Tuning a nanobody against a Pseudomonas lipoprotein

The starting design is a 126-residue nanobody that sits against the strands of a lipoprotein from the Pseudomonas syringae group. All structures and binding effects here are computed predictions, not measurements.

Target: MEFSGWAIDTANQDAPKEIRLRLSGYKGTPTTFKDPVIVDRPDLVKVFNNEKLLKTGFALKADLSPLESGGYSVVIEIPGTTSSTLCQTKVLLVIE

Starting nanobody: QVQLVESGGGLVQAGGSLRLSCAVSGRLSIRSTRGWFRQAPGKEREFVAGIPPDPRIRYVADSAKGRFTISRDNAKNSVYLQMDSLKPEDTALYYCAAIRREGNIYSDDAGLFDYWGQGTQVTVSS

Computed backbone of the complex, before any changes:
């Protein structure tokens, strides 16, 4: 499964240095995936009029075969030095 | 050349149901991801639901959770959106869309969808 989207470090109005993906089910520890491919987003540079946002797109390959059936919240994590910023997407992933 | 043609839109009262269909013609692999977007007047186009080639997987916007179900029929190269418990807020032009690249791709970003239909109007009266 490839997850594709974009993220902005709103504190610095910049591309985040690292992006992780969390899939959170009803119970248990969220499953986290790391090290996406970074994708240029010149459209976001134009929309926000900010050249620092070019490298805000991502594509992340994740193996979903270990996941049980159910609904999963899709959360974008931007790790920090002491804590992570979590961006809850408005999309539910359903595995049947 | 690939064409996506939506059908099944119409006028329905709140609480009612509609089923949208999207027929795909031309050379688009059945191993591509398909989706539905919508756009209400004066608003930006928004993601509704997506369905990758993996038969286990669907994804749906929170606003449609529990009410809308996306499905596909690979033999007919078609994708469907069953819409139940419709609300006036669901009034919009509904677009079928597809990603050209093969594989299981999760995205709610319209910029990743290469092919688009002309849309079918859904109007929900109170």

Numbering runs sequentially along each chain. The binder's CDR2 loop and adjoining framework pair backbone to backbone with target K90, L92, V94 and E96, while CDR3 does the same with target E2 and S4. Binder Y59 and Y106 rest on hydrophobic side chains, and binder R101 and D109 form salt bridges with target E2 and R41.

Each candidate makes substitutions in the template, meaning the best design so far, and is compared with it.

Is Y to Q at position 106 predicted to improve on the template? No, the two are roughly equal. Glutamine keeps this CDR3 position's backbone hydrogen bonds and its packing on target M1 and F3, which may be why losing target V74 and V91 is tolerated.

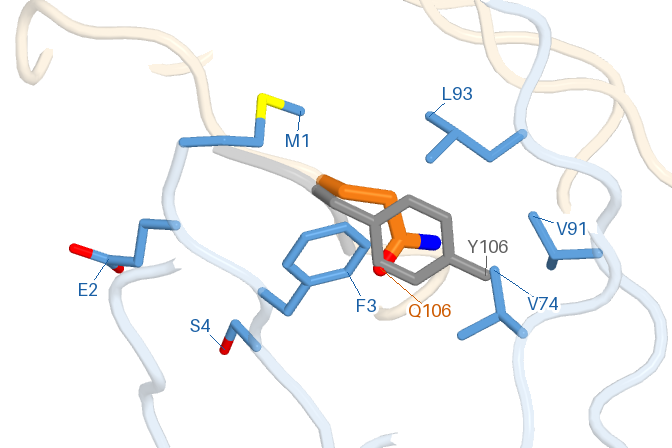
Y to Q at position 106 near target M1, F3, V74 and V91, with the old side chain gray, the new one orange and target residues blue. Throughout, dashed lines are the polar contacts of just the one model drawn; the description keeps to bonds found in a majority of the models.

Are R to D at position 58 and Y to G at position 59 an upgrade? No, they are a large predicted downgrade, with no reliable pose. Glycine removes the ring that covers target V91 and L93, and aspartate brings negative charge near target E96. Either could be responsible.

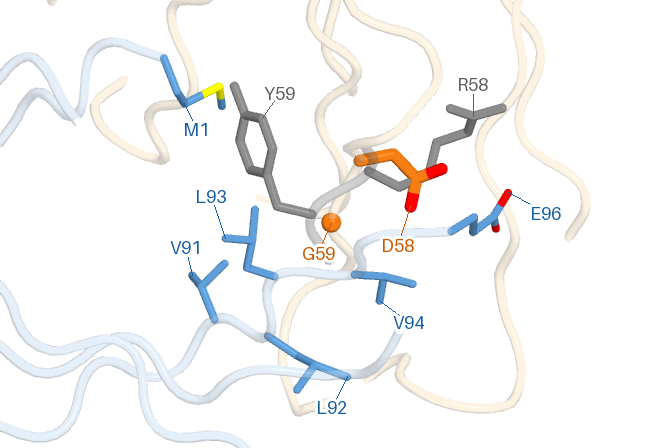
R to D at position 58 and Y to G at position 59, laid onto the template's pose near target V91, L93 and E96.

If the template acquires D to N at position 109, which way does binding move? It is predicted to stay flat. The neutral amide gives up the salt bridge to target R41, and binder S107 loses hold of target S4, so neither contact seems essential.

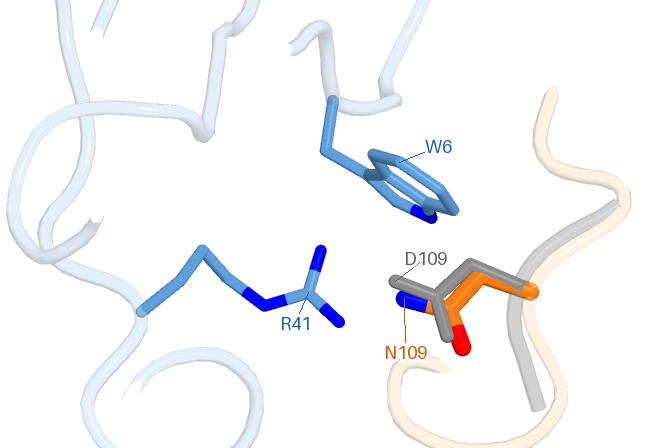
D to N at position 109 beside target W6 and R41.

Could Y to I at position 59 and L to A at position 112 boost affinity? No, it likely stays level. Isoleucine keeps target V91 but loses L93, while binder I57 picks up target I95, perhaps compensating. CDR3 position 112 only grazes target S4 with either side chain.

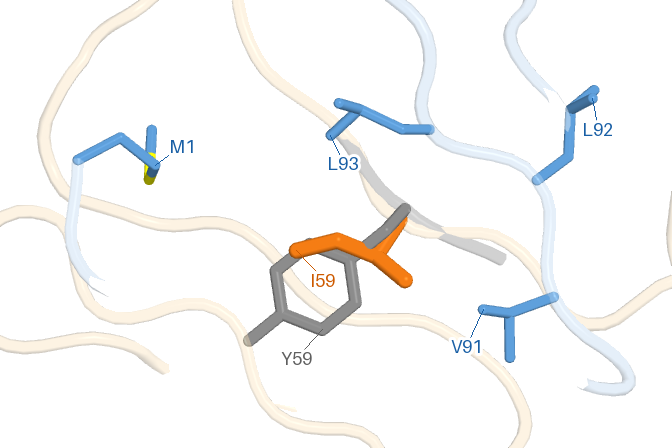
Y to I at position 59 beside target V91 and L93.

Do R to K at position 56 and N to L at position 104 weaken the interaction? No, it is essentially unaffected in the prediction. Both keep their backbone hydrogen bonds, to target E96 and E2 respectively, and lysine's added packing on E96 brings no evident benefit.

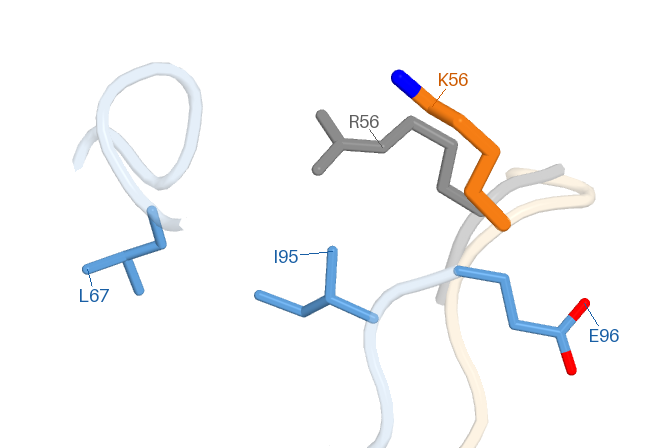
R to K at position 56 beside target I95 and E96.

Does R to K at both positions 58 and 101 make a stronger binder, a weaker one or neither? Neither, by prediction. Binder K101 preserves the salt bridge to target E2. K58 gains one to target E96, but exposed charge pairs often earn little because water competes for them.

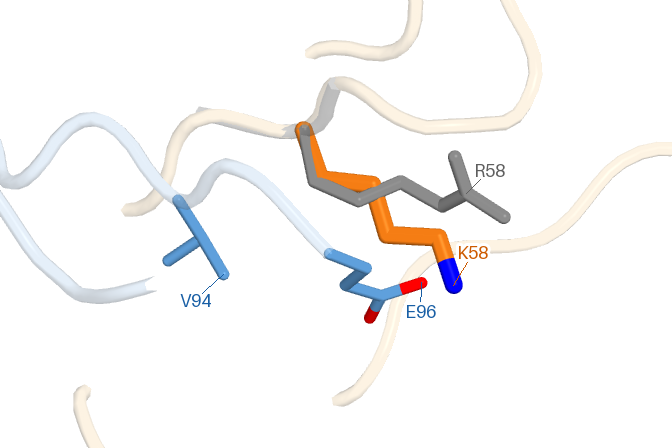
R to K at position 58 beside target V94 and E96.

Is R to Y at position 58 an improvement? Yes, it is predicted to be, and this candidate becomes the template. The backbone bond to target V94 remains, and the ring now packs on both V94 and E96. Covering this surface with a flat side chain apparently pays better than pairing charges.

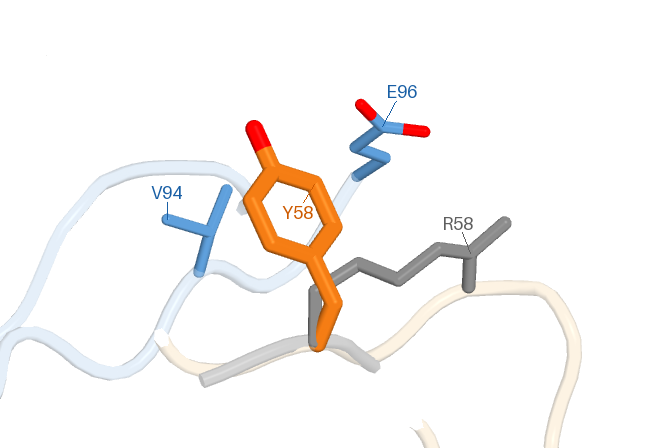
R to Y at position 58 beside target V94 and E96.

Are Y to L at position 59 and R to S at position 101 an upgrade? No, they are a predicted downgrade. Leucine keeps target L93 but loses M1 and V91, and serine cannot replace the salt bridge to target E2. Binder Y106 also loses packing, and new contacts from binder I57 do not appear to make up the difference.

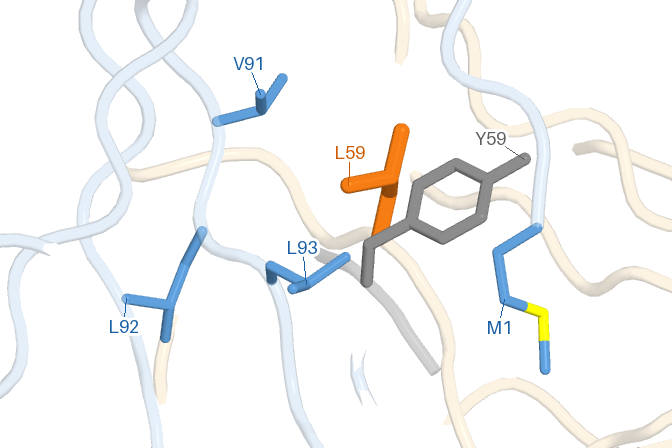
Y to L at position 59 beside target M1, V91 and L93.

With P to W at position 52 and Y to E at position 58, where does binding go? Sharply downward, most likely, and no dependable pose emerges. Tryptophan may crowd target M1, where the small CDR2 proline rests, while glutamate replaces a useful ring with a charge that could repel target E96.

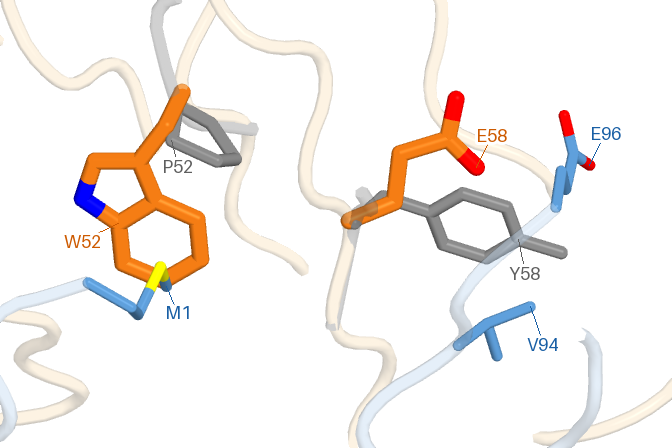
P to W at position 52 and Y to E at position 58, laid onto the template's pose near target M1, V94 and E96.

Could R to Y at position 101 and N to Y at position 104 boost affinity? No, they likely reduce it greatly, leaving the pose uncertain. The pair removes a positive partner for target E2 and adds bulk beside target M1, and the two effects cannot be separated.

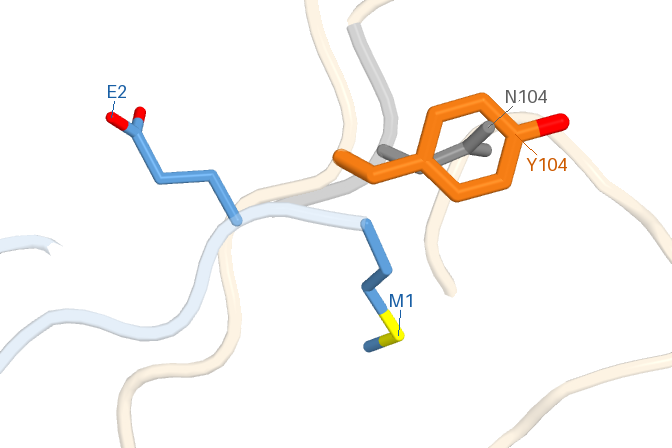
N to Y at position 104 near target M1 and E2.

Do Y to D at position 106 and D to P at position 109 weaken the interaction? Yes, severely in the prediction, which finds no trustworthy pose. Aspartate puts a charge where the ring meets target F3, V74 and V91. Proline removes the salt bridge to target R41 and may distort the loop.

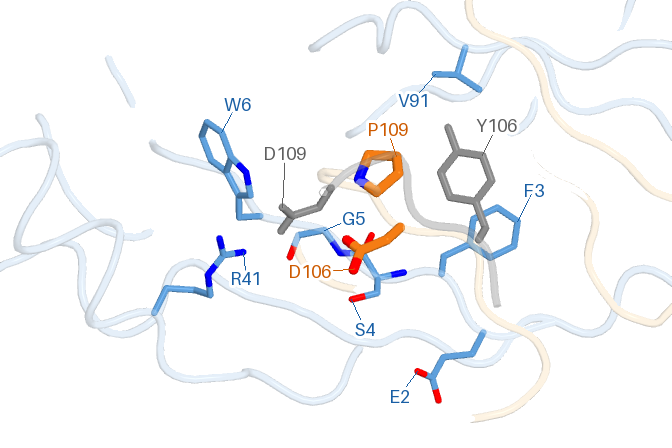
Y to D at position 106 and D to P at position 109, laid onto the template's pose near target F3, R41 and V91.

Where does N to F at position 104 fall: stronger, weaker or unchanged? It is predicted to be weaker. Phenylalanine packs on target M1 and keeps the backbone bond to E2, just as asparagine does, so the contacts do not explain the drop.

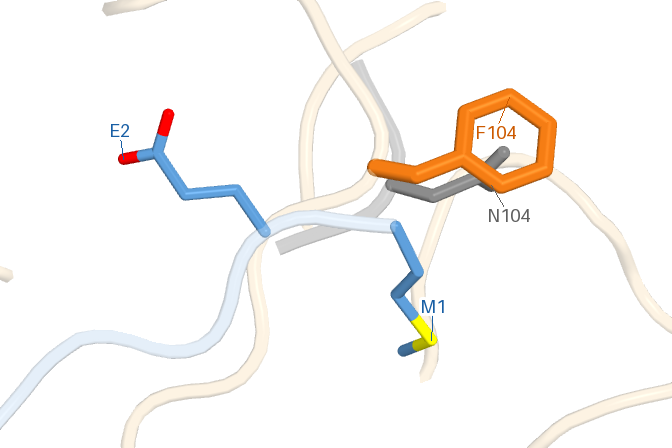
N to F at position 104 beside target M1 and E2.

Do Y to P at position 58 and D to N at position 108 improve on the template? No, they are a big predicted step backward, without a credible pose. Proline lacks a backbone NH and probably disrupts the pairing with target V94, though the change at 108, which rests on target V91, may contribute.

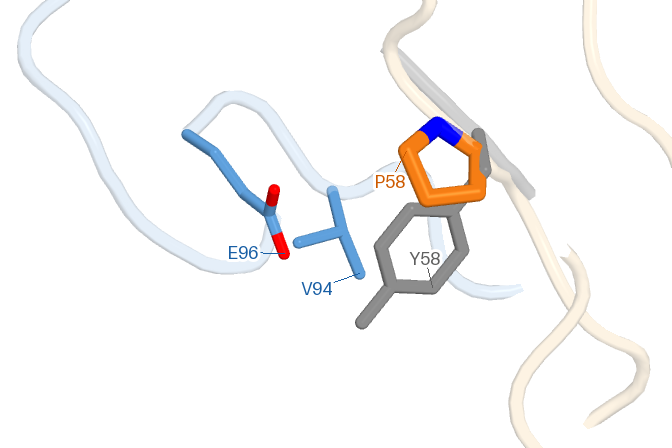
Y to P at position 58, laid onto the template's pose near target V94 and E96.

Are I to R at position 105 and Y to F at position 106 an upgrade? Yes, a predicted upgrade, and both enter the template. Where isoleucine only brushes the target, arginine packs on E2 and forms a salt bridge with it. Phenylalanine keeps the ring's contacts and adds target M1 and L93, so either substitution could help.

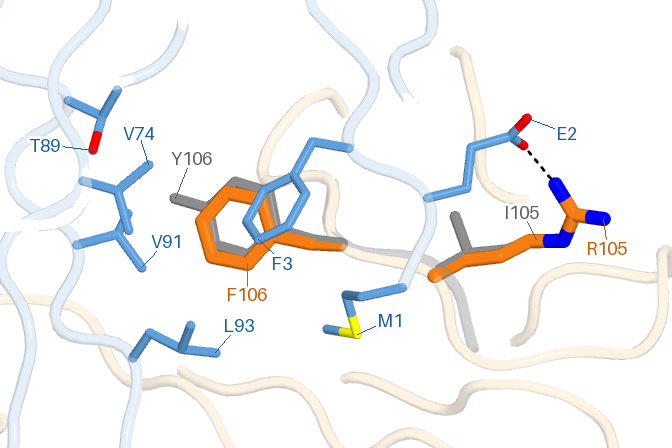
I to R at position 105 and Y to F at position 106 near target M1, E2, F3 and L93.

If the template takes P to F at position 52, which way does binding move? Downward, most likely. The ring gains packing on target M1 and L93, but binder Y59 and F106 lose M1, and binder R101 loses its salt bridge. The added bulk seems to displace its neighbors.

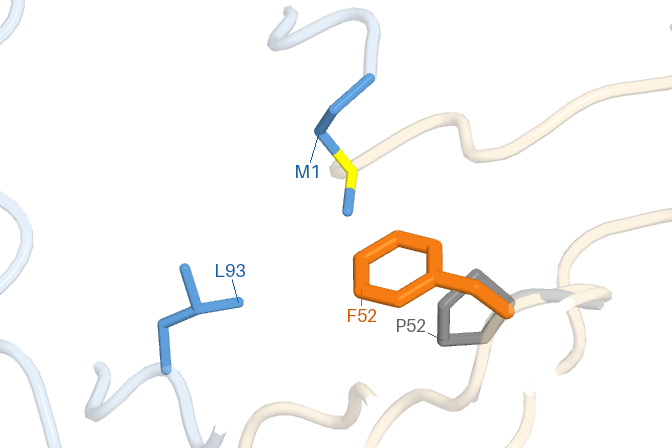
P to F at position 52 beside target M1 and L93.

Could F to W at position 106 and L to S at position 112 boost affinity? Yes, they likely do, and both are carried forward. The larger ring trades target L93 for T89, and serine replaces packing on target S4 with a hydrogen bond. The pair succeeds even though binder R101 loses its salt bridge and binder V60 and D108 lose packing.

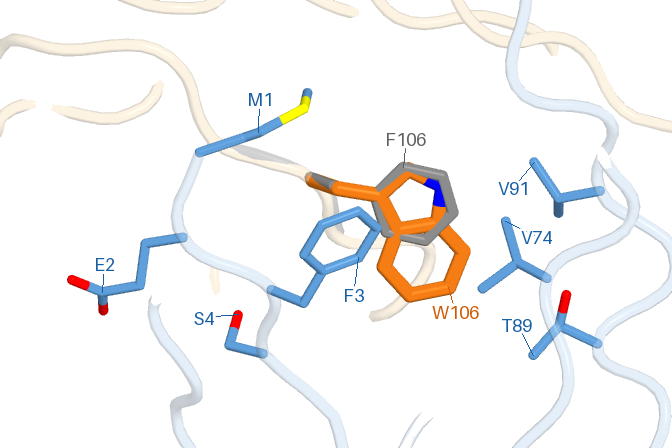
F to W at position 106 among target M1, F3, V74, T89 and V91.

Does R to G at position 105 weaken the interaction? Yes, in the prediction it does. Glycine forfeits both the packing and the salt bridge at target E2. Binder R101 pairs with E2 again without rescuing the result, which suggests that R105 matters in its own right.

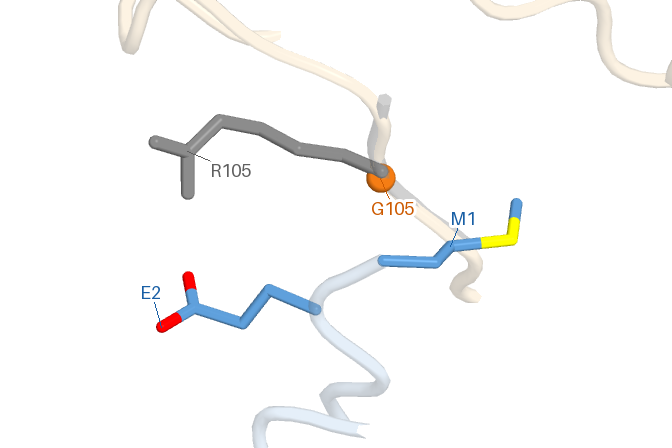
R to G at position 105 beside target M1 and E2.

Is Y to K at position 59 stronger, weaker or unchanged? It is predicted to be far weaker, with no settled pose. Tyrosine lies across target M1, V91 and L93, and this hydrophobic patch probably cannot accommodate a charge in its place.

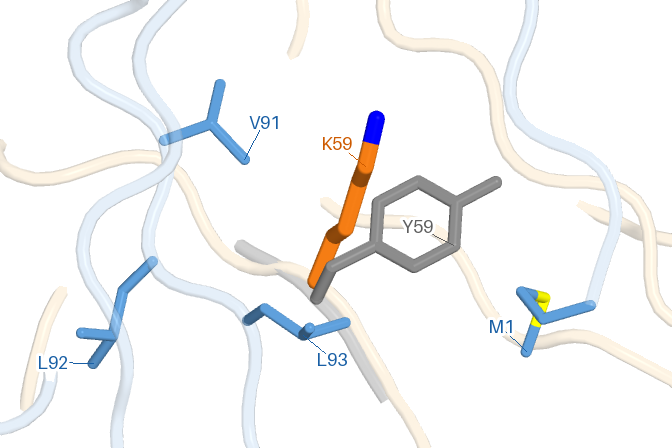
Y to K at position 59 near target M1, V91 and L93.

Do N to Y at position 104 and W to N at position 106 improve on the template? No, they are a large predicted step backward. The backbone bonds survive, but N106 packs only on target F3, and binder S107 and S112 lose their hydrogen bonds to target S4. Since glutamine is tolerated at 106 in the starting design, the missing ring may not be the whole cause.

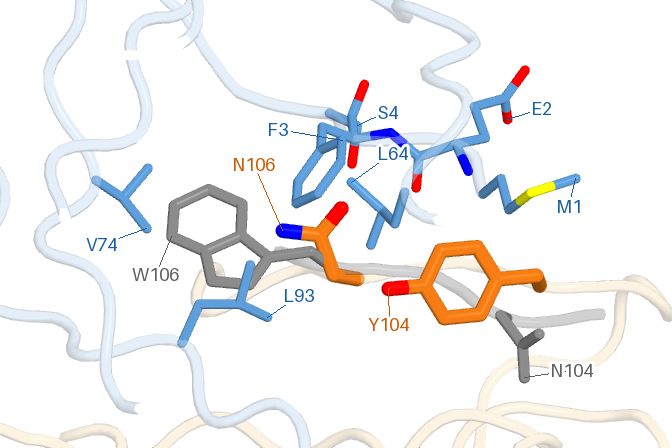
N to Y at position 104 and W to N at position 106 near target M1, E2, F3 and V74.

The best design carries Y58, R105, W106 and S112. It is predicted to bind far better than the start, with a confidently modelled interface.

Final nanobody: QVQLVESGGGLVQAGGSLRLSCAVSGRLSIRSTRGWFRQAPGKEREFVAGIPPDPRIYYVADSAKGRFTISRDNAKNSVYLQMDSLKPEDTALYYCAAIRREGNRWSDDAGSFDYWGQGTQVTVSS

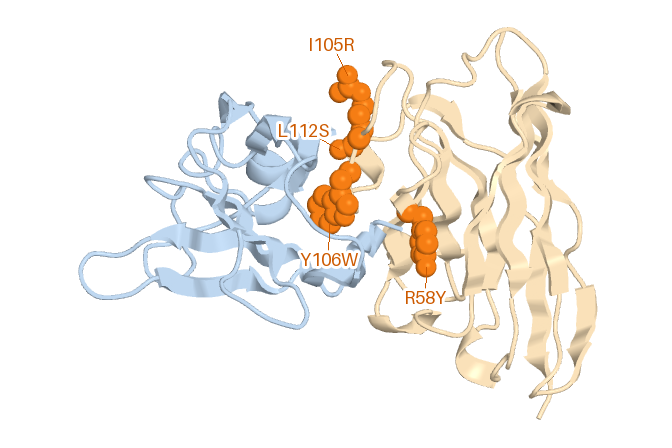
The final complex, with the target pale blue, the binder pale orange and side chains that differ from the start as orange spheres.

The predictions favor a binder that pairs its backbone with both target strands, through positions 56, 58, 60 and 62 on one side and 104 and 106 on the other. On that foundation they favor tyrosine at 58 over target V94 and E96, tyrosine or a suitable hydrophobic stand-in at 59, and arginine at 105 for target E2. Tryptophan at 106, covering the patch around target F3, V74 and V91, does best in company with serine at 112 for target S4. The salt bridge from binder D109 looks optional.

They disfavor aromatic bulk at binder positions 52 and 104 and lysine at 59. Acidic residues or proline at 58, glycine at 59, aspartate or asparagine at 106 and proline at 109 also look risky, though each appears only alongside another substitution.